A nanobody against a HEAT repeat protein from Syntrophomonadaceae

The target was a HEAT repeat domain-containing protein from Syntrophomonadaceae, or possibly one domain of it. Its site was a surface of helices and loops where leucines, phenylalanines and a methionine lay among acidic and polar residues.

Target sequence: MSKFDFIDGKIDEDQIQLWCEEFFFNMLNLLNAFFSHVDIKDAAERMSLIPFDQLVCDQLQDESEEVRAIASKRIMELAEIEISHLEAYGD

Starting nanobody, 117 residues: EVQLVESGGGLVQPGGSLTLSCAASGFTFSLSIMAWYRQAPGKKRELVAYITALGKTGYMKSVKGRFTISRDNAKNSVYLQMNSLRAEDTAVYYCAAVDLSAVQAYWGQGTLVTVSS

Here is the predicted structure of the unmutated complex.
């Protein structure tokens, strides 16, 4: 069963965005707690600990290809924002 | 039911070697970050080594070059090869997992490693 409601037969991209944000930041919070003592200074290297493309495929395996494509795009945008934050404030 | 079962701990002389193993079950092992932590008496638990789902590894500075983490997804197992052991490596070693699918972390019960003459 789909995790998302369709409005008039169309995918509600706002629902996908909210799911992506919740999943992404819950994952980051878990990783930050788990790796609190690891000093990974390269922002892209730090983000590479999370295989987001594999995770989207696993988490949304019962969804359509269109839903997975939208979610992948939104999660990668979130990852890019987080890399920018790490480069601005990281050691 | 998630289980992480460590084995391989024991008493070893300085300069010796030991291999820790952790058998995992109850979660999607191939979508996990596996790690070894250790805790010596009176000290905070510290990350020793990690290995990501894609095989990328990292080590704390004091063990780099002496310890090697590896995983075998077919056996749902993670290993820590410890060489050139020192008294300062004495600790309880914990297998730990970040289950990326469930967004949860799991911990083993620990296995004692004692490095002493």
């Amino acid at each position: 069963m789909s995790k998302f409601d369709f409005i008039d037969g169309k995918i509600d991209e706002d629902q996908i965005q909210l799911w992506c944000e919740e999943f992404f930041f819950n994952m980051l919070n878990l990783l930050n707690a788990f790796f609190s003592h690891v000093d990974i200074k390269d922002a892209a290297e730090r983000m590479s600990l999370i295989p987001f493309d594999q995770l989207v495929c696993d988490q949304l395996q019962d969804e359509s290809e269109e839903v997975r494509a939208i979610a992948s795009k939104r999660i990668m945008e979130l990852a890019e924002i987080e890399i920018s934050h790490l480069e601005a404030y990281g050691d | 039911e998630v289980q992480l079962v460590e084995s391989g701990g024991g008493l070893v002389q300085p300069g010796g070697s030991l291999t820790l193993s952790c058998a995992a079950s109850g979660f999607t092992f191939s979508l996990s970050i596996m790690a070894w932590y250790r805790q010596a008496p009176g000290k905070k638990r510290e990350l020793v080594a990690y290995i990501t789902a894609l095989g990328k590894t990292g080590y704390m500075k004091s063990v780099k070059g002496r310890f090697t983490i590896s995983r075998d997804n077919a056996k749902n197992s993670v290993y820590l090869q410890m060489n050139s052991l020192r008294a300062e490596d004495t600790a309880v070693y914990y297998c730990a997992a970040v289950d990326l699918s469930a967004v949860q972390a799991y911990w083993g019960q620990g296995t004692l490693v004692t490095v002493s003459s």

All structures were modelled, so every effect on binding is a prediction and not a measurement. Numbering runs sequentially along each chain and follows no antibody scheme.

At the start, the binder's CDR1 and CDR2 loops lay against target F35, L49, Q54 and D58, its CDR3 reached from target M27 and L30 to Q59, and its framework met target F34 and F35. Each mutant was made from, and compared with, the best design so far, called the parent.

The mutation A96S added a hydroxyl to a CDR3 alanine that rested against target F34. Modelled with the target, the mutant appeared to be a far weaker binder than the parent. It could not be placed reliably, but a polar group may be costly to bury beside a phenyl ring.

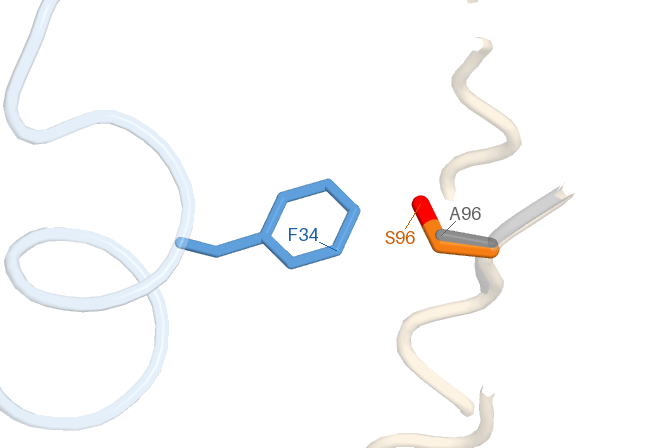
A96S near target F34, with the mutant laid onto the parent's pose, the old side chain in gray, the new in orange and the target residue in blue. Here and below, any dashes link polar atoms that lie close in one sampled model; the text goes by what most predictions agree on, which may be fewer bonds.

K56H and V103F together replaced a CDR2 lysine hydrogen-bonded to target S48 and a CDR3 valine touching target F23, N26, M27 and L30. With these mutations, predicted binding weakened. The pose was uncertain, so the cost could not be traced to either the missing lysine or the bulky new ring at 103.

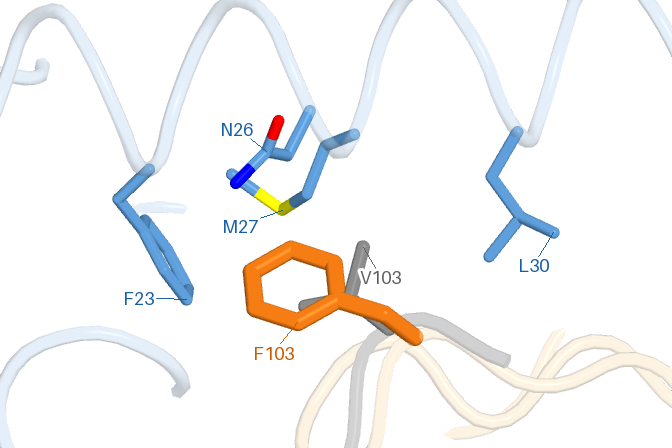
V103F beside target F23, N26, M27 and L30.

G58D put an aspartate in place of a CDR2 glycine that had no consistent contact with the target. Swapped into the parent, it boosted predicted binding and was carried forward. The new carboxylate lay near target E45, a like charge, which does not explain the gain. Binder K56 now formed a salt bridge with that glutamate, so the benefit may have been indirect.

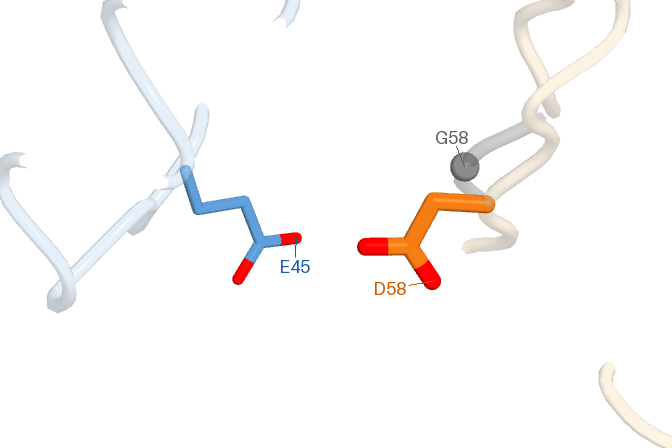
G58D beside target E45.

I33M and K56R altered a CDR1 isoleucine lying against target F35 and the lysine paired with target E45. Carrying both, the binder was greatly impaired in predicted binding relative to the parent. No dependable pose emerged. Since hydrophobicity and charge were conserved, side-chain shape probably mattered at one or both positions.

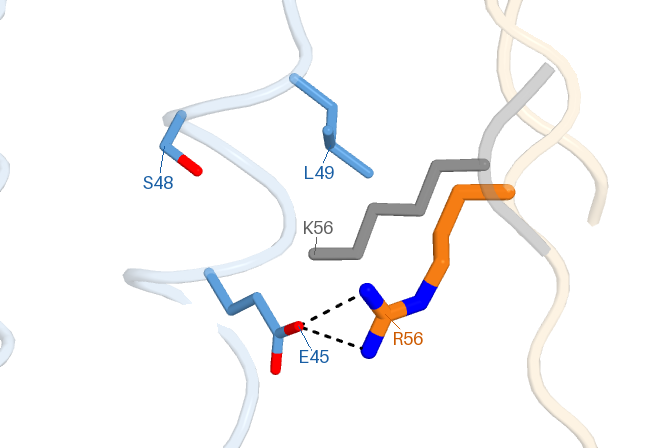
K56R with target E45, S48 and L49.

Q104Y placed an aromatic ring where a CDR3 glutamine had only grazed target L30. In the modelled complex, this mutant seemed a weaker binder. The tyrosine likewise only skimmed L30. Binder Y50 and K56 gained contacts with target R46 and L49, but binder I33, L47 and L100 lost theirs with target F35, V38 and P51, respectively. The ring apparently shifted the interface while adding little itself.

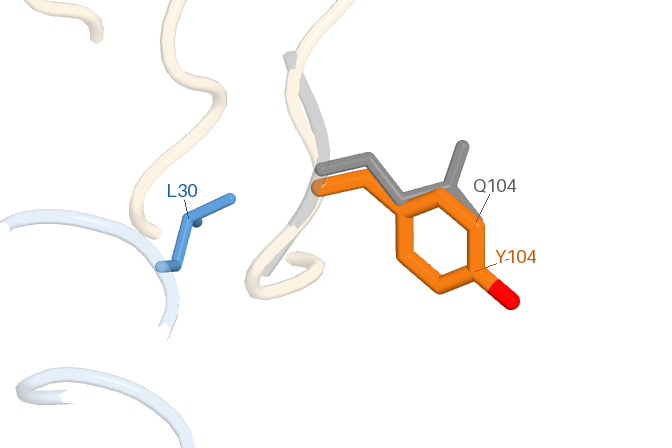
Q104Y beside target L30.

Y50I and L100M changed a CDR2 tyrosine that covered target F35 and L49 and a CDR3 leucine set among target M27, P51 and L55. With this pair, computed binding declined. Either mutation could have loosened the hydrophobic fit, but the structure was too uncertain to show how.

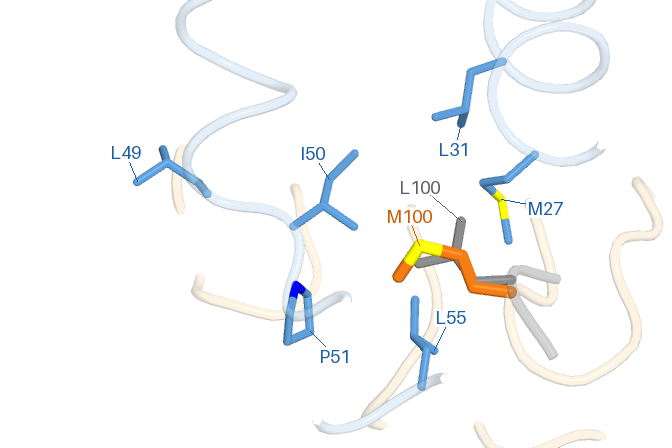
L100M among target M27, L31, L49, I50, P51 and L55.

Y50V changed only the tyrosine over target F35 and L49. Introduced into the parent, it impaired predicted binding. Valine still reached F35 but not L49, which binder L54 and K56 touched instead, and more distant contacts with target P51 and D58 disappeared. The smaller side chain seemed unable to span the surface that the ring had covered.

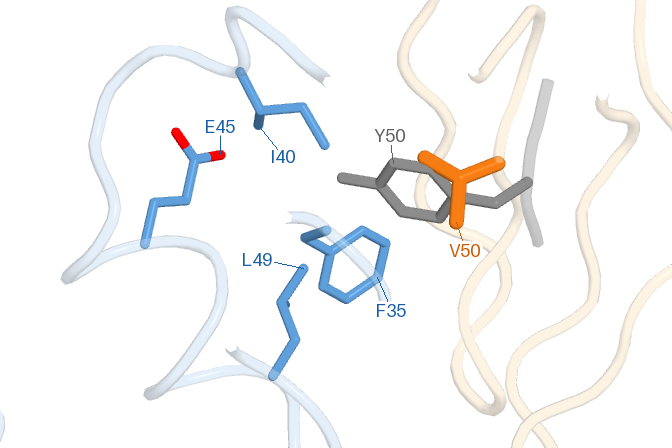
Y50V with target F35, I40, E45 and L49.

A53V and V98L enlarged a CDR2 alanine that brushed target P51 and a CDR3 valine that sat against target L30 and F34. Carrying them, the binder improved in predicted binding and became the parent. V53 now pressed against P51, and L98 added target L31 to the earlier contacts, although binder S101 lost its side-chain hydrogen bond to target Q59. Fuller nonpolar packing probably outweighed that loss, but neither mutation was tested alone.

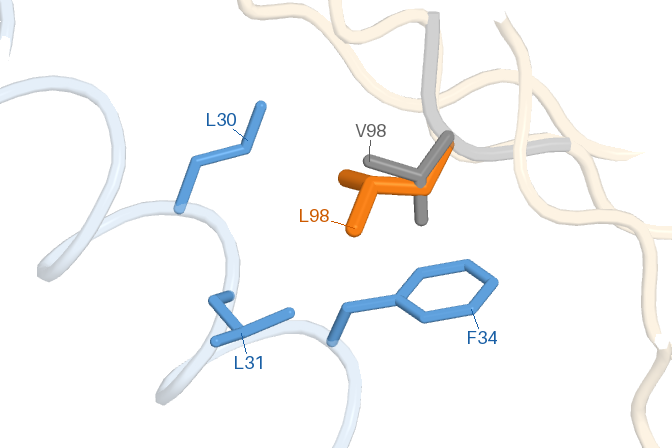
V98L beside target L30, L31 and F34.

L100V and Q104I shortened the leucine among target M27, P51 and L55 and replaced the glutamine at the edge of target L30. When modelled with the target, the mutant looked a much weaker binder. It had no trustworthy pose. Valine may have fallen short of the surface that leucine reached, though the isoleucine could also have contributed.

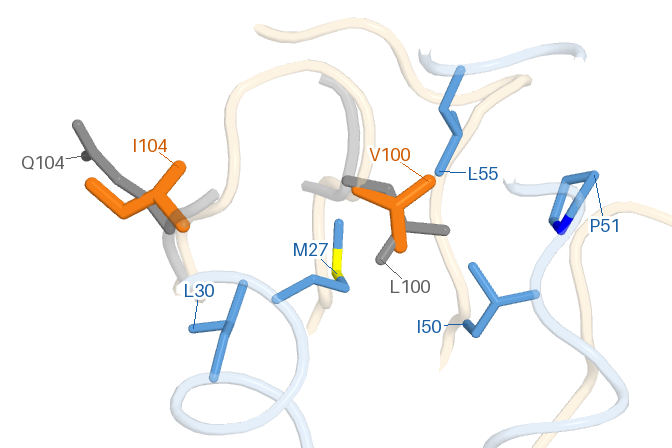
L100V and Q104I with target M27, L30, I50, P51 and L55.

K56H and L100Y exchanged the lysine bridged to target E45 and, again, the leucine among target M27, P51 and L55. With these mutations, predicted binding weakened sharply. The new contacts could not be assigned. A mostly neutral histidine would be a poor salt-bridge partner, however, and tyrosine might not fit a space suited to leucine.

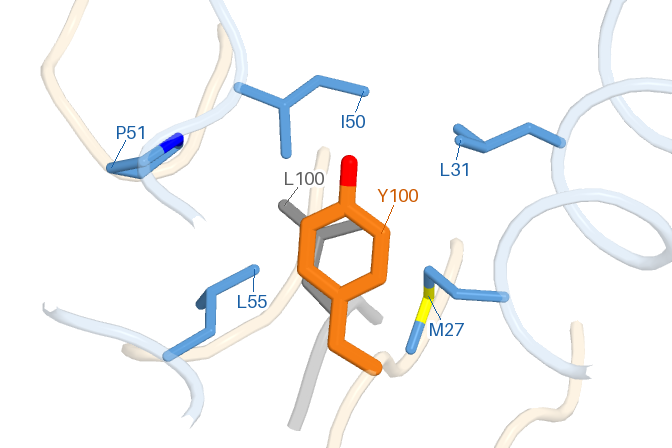
L100Y among target M27, L31, I50, P51 and L55.

L54Q substituted a polar amide for a CDR2 leucine that lightly touched target Q54. Placed in the parent, it strengthened predicted binding and was kept. The glutamine made only glancing contact with target L49 and P51, while binder Y50 gained packing against target I40. That adjustment may have helped, and a polar residue may suit a position so little covered by the target.

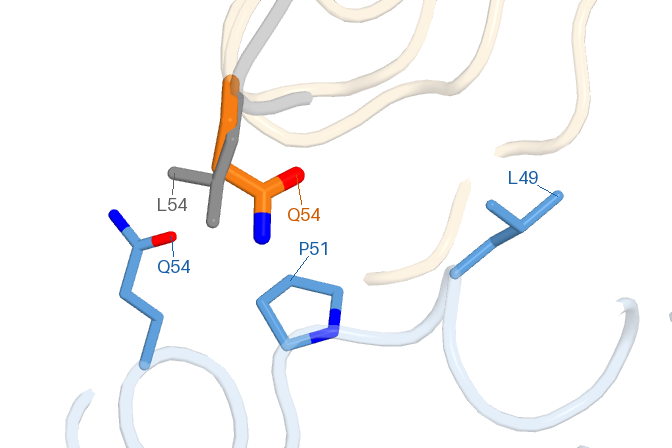
Binder L54Q near target L49, P51 and Q54.

Q104V put a small branched side chain in place of the glutamine bordering target L30. With valine there, the binder fell behind the parent in predicted binding. Contact with L30 stayed marginal, but binder Y50 parted from target I40, V53 from target P51, and S101 from its hydrogen-bond partner, target D58. As with tyrosine here, the cost seemed to arise elsewhere in the interface.

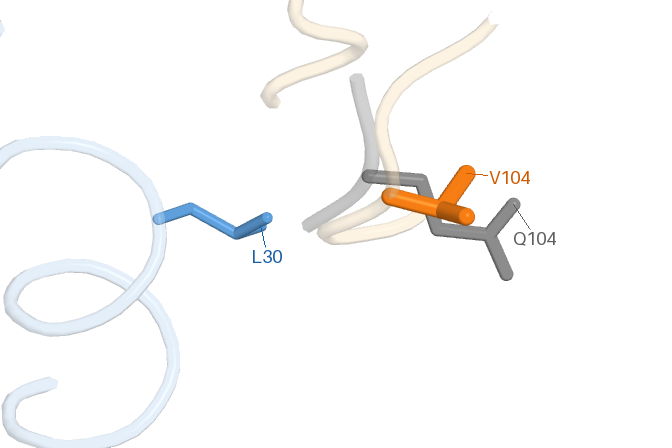
Q104V beside target L30.

T52S and V103M trimmed a CDR2 threonine that by then scarcely met target L49 and lengthened the valine against target F23, N26, M27 and L30. Modelled in the complex, the mutant was seemingly a stronger binder, and it became the parent. S52 stayed at the fringe of L49, and M103 kept only M27 and L30. Elsewhere, binder L31 gained contact with target Q54, and binder Y50 formed a hydrogen bond to target E45. The pair may have seated the binder better, but their contributions could not be separated.

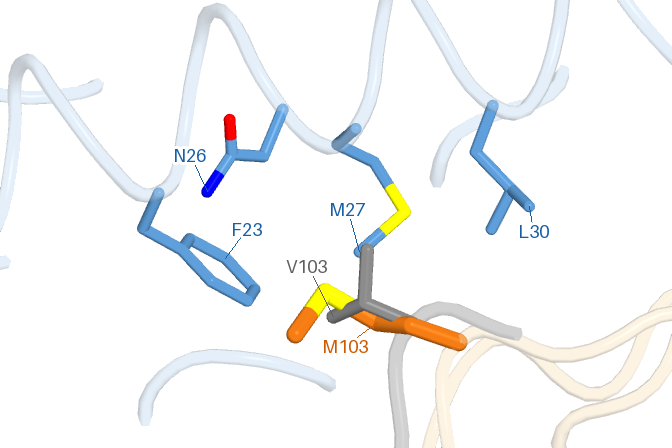
V103M beside target F23, N26, M27 and L30.

Y50I and A105S replaced the tyrosine, now lying across target F35, I40 and L49 and bonded to E45, and a CDR3 alanine against target F34. With both, predicted binding fell steeply. Isoleucine retained F35 and L49 but neither I40 nor the hydrogen bond, while serine still touched F34. Binder S52 settled against L49, but binder I33 lost F35 and L49, and framework Y37 lost a hydrogen bond to target D39. Removing the ring probably hurt, and a hydroxyl beside F34 may have added to the cost.

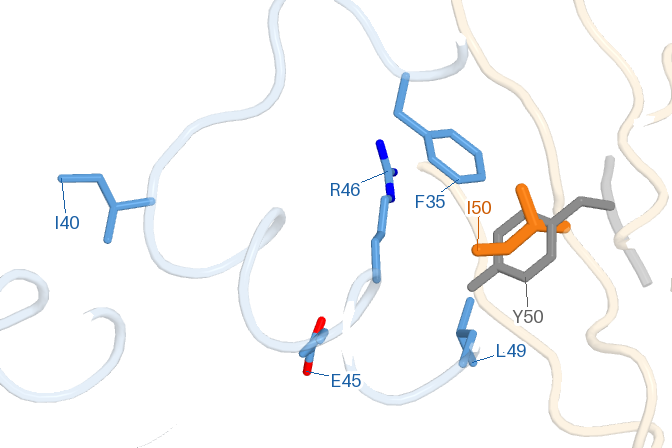
Y50I with target F35, I40, E45, R46 and L49.

Y50E and D99I made the same tyrosine acidic and replaced a CDR3 aspartate that had no regular target partner. Swapped into the parent, they severely impaired predicted binding. E50 kept target F35 and formed a salt bridge with target R46, and binder S52 and Q54 engaged target L49. However, the tyrosine's other contacts vanished, as did those of binder L31, I33 and Y37 with target D58, L49 and D39, respectively. An ion pair apparently could not replace the ring, although D99I may have shared responsibility.

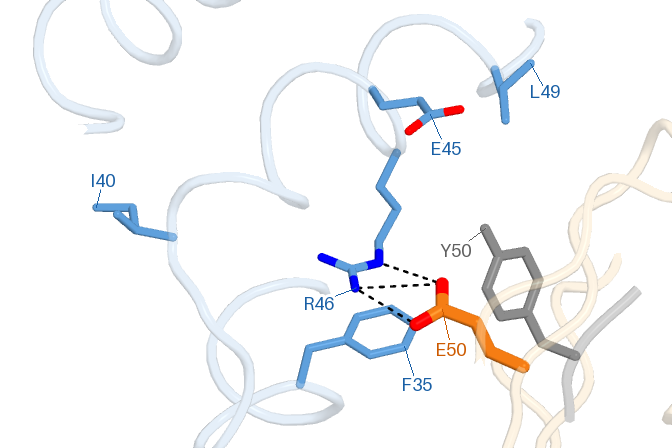
Y50E with target F35, I40, E45, R46 and L49.

S101Q lengthened a CDR3 serine that hydrogen-bonded to target D58 through its side chain and to target Q59 through its backbone. Carrying it, the binder was expected to bind less well than the parent. Glutamine kept both bonds and also leaned against D58, but binder L31 lost contact with that aspartate, and framework Y37 and L47 separated from target D39. Making the same bonds with a longer side chain may have displaced the binder.

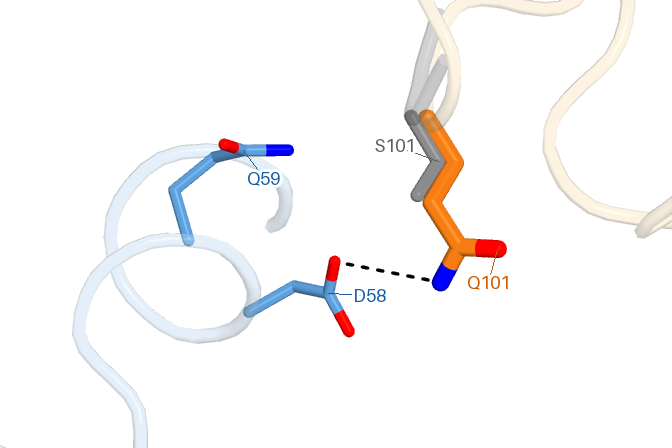
S101Q beside target D58 and Q59.

L98W introduced an indole where the CDR3 leucine met target L30, L31 and F34. Modelled with the target, the mutant appeared to bind far more weakly. Tryptophan kept L30 and F34 but left L31 for target A33 and H37. Binder I33 moved from target F35 to F34, binder Y50 also met F34, and binder Q54 bonded to the backbone of target S48. Framework Y37 lost its hydrogen bonds to target D39 and the F34 backbone. The large ring probably forced a poorer arrangement on the whole interface.

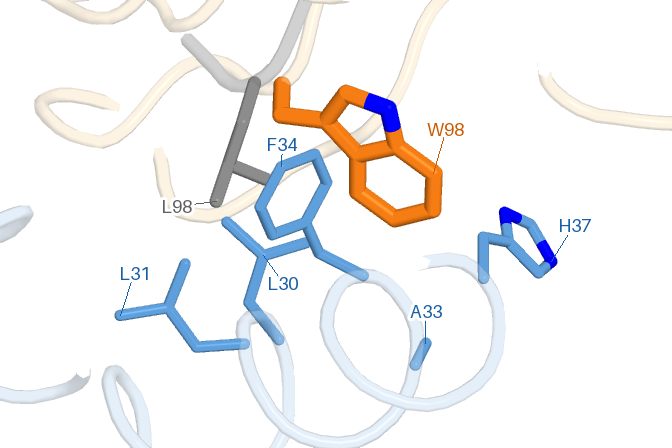
L98W among target L30, L31, A33, F34 and H37.

The best design overall carried T52S, A53V, L54Q, G58D, V98L and V103M. It was predicted to bind far better than the starting nanobody, and its interface was modelled with confidence.

Final sequence: EVQLVESGGGLVQPGGSLTLSCAASGFTFSLSIMAWYRQAPGKKRELVAYISVQGKTDYMKSVKGRFTISRDNAKNSVYLQMNSLRAEDTAVYYCAALDLSAMQAYWGQGTLVTVSS

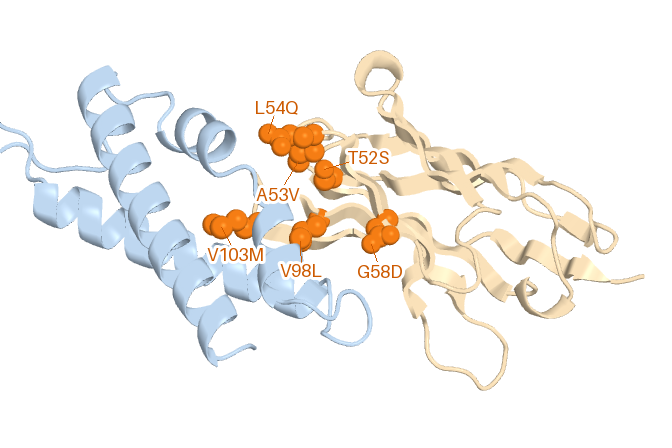
The final complex, with the target in pale blue, the binder in pale orange and the side chains that differ from the start as orange spheres.

Against this target, the predictions favored closely sized nonpolar side chains in CDR3: leucine at 98 against target L30, L31 and F34, leucine at 100 among target M27, P51 and L55, and alanines at 96 and 105 that joined framework W107 around F34. In CDR2 they favored tyrosine at 50, whose ring shared target F35 and L49 with binder I33 while its hydroxyl could bond to target E45. Binder V53 and M103 supplied further packing, though, like L98 and S52, they arrived in paired mutations.

Around this core, the models favored a short hydrogen-bonding serine at binder position 101, glutamines at 54 and 104, lysine at 56, aspartate at 58, and an undisturbed framework Y37 bonded to target D39 and the F34 backbone. They disfavored a hydroxyl at 96, oversized residues at 98 or 101, more hydrophobic residues at 104, and loss of the ring at 50. Mutations at binder positions 33, 56, 100 and 105 also fared poorly, but each was seen only alongside another, so those preferences were less certain.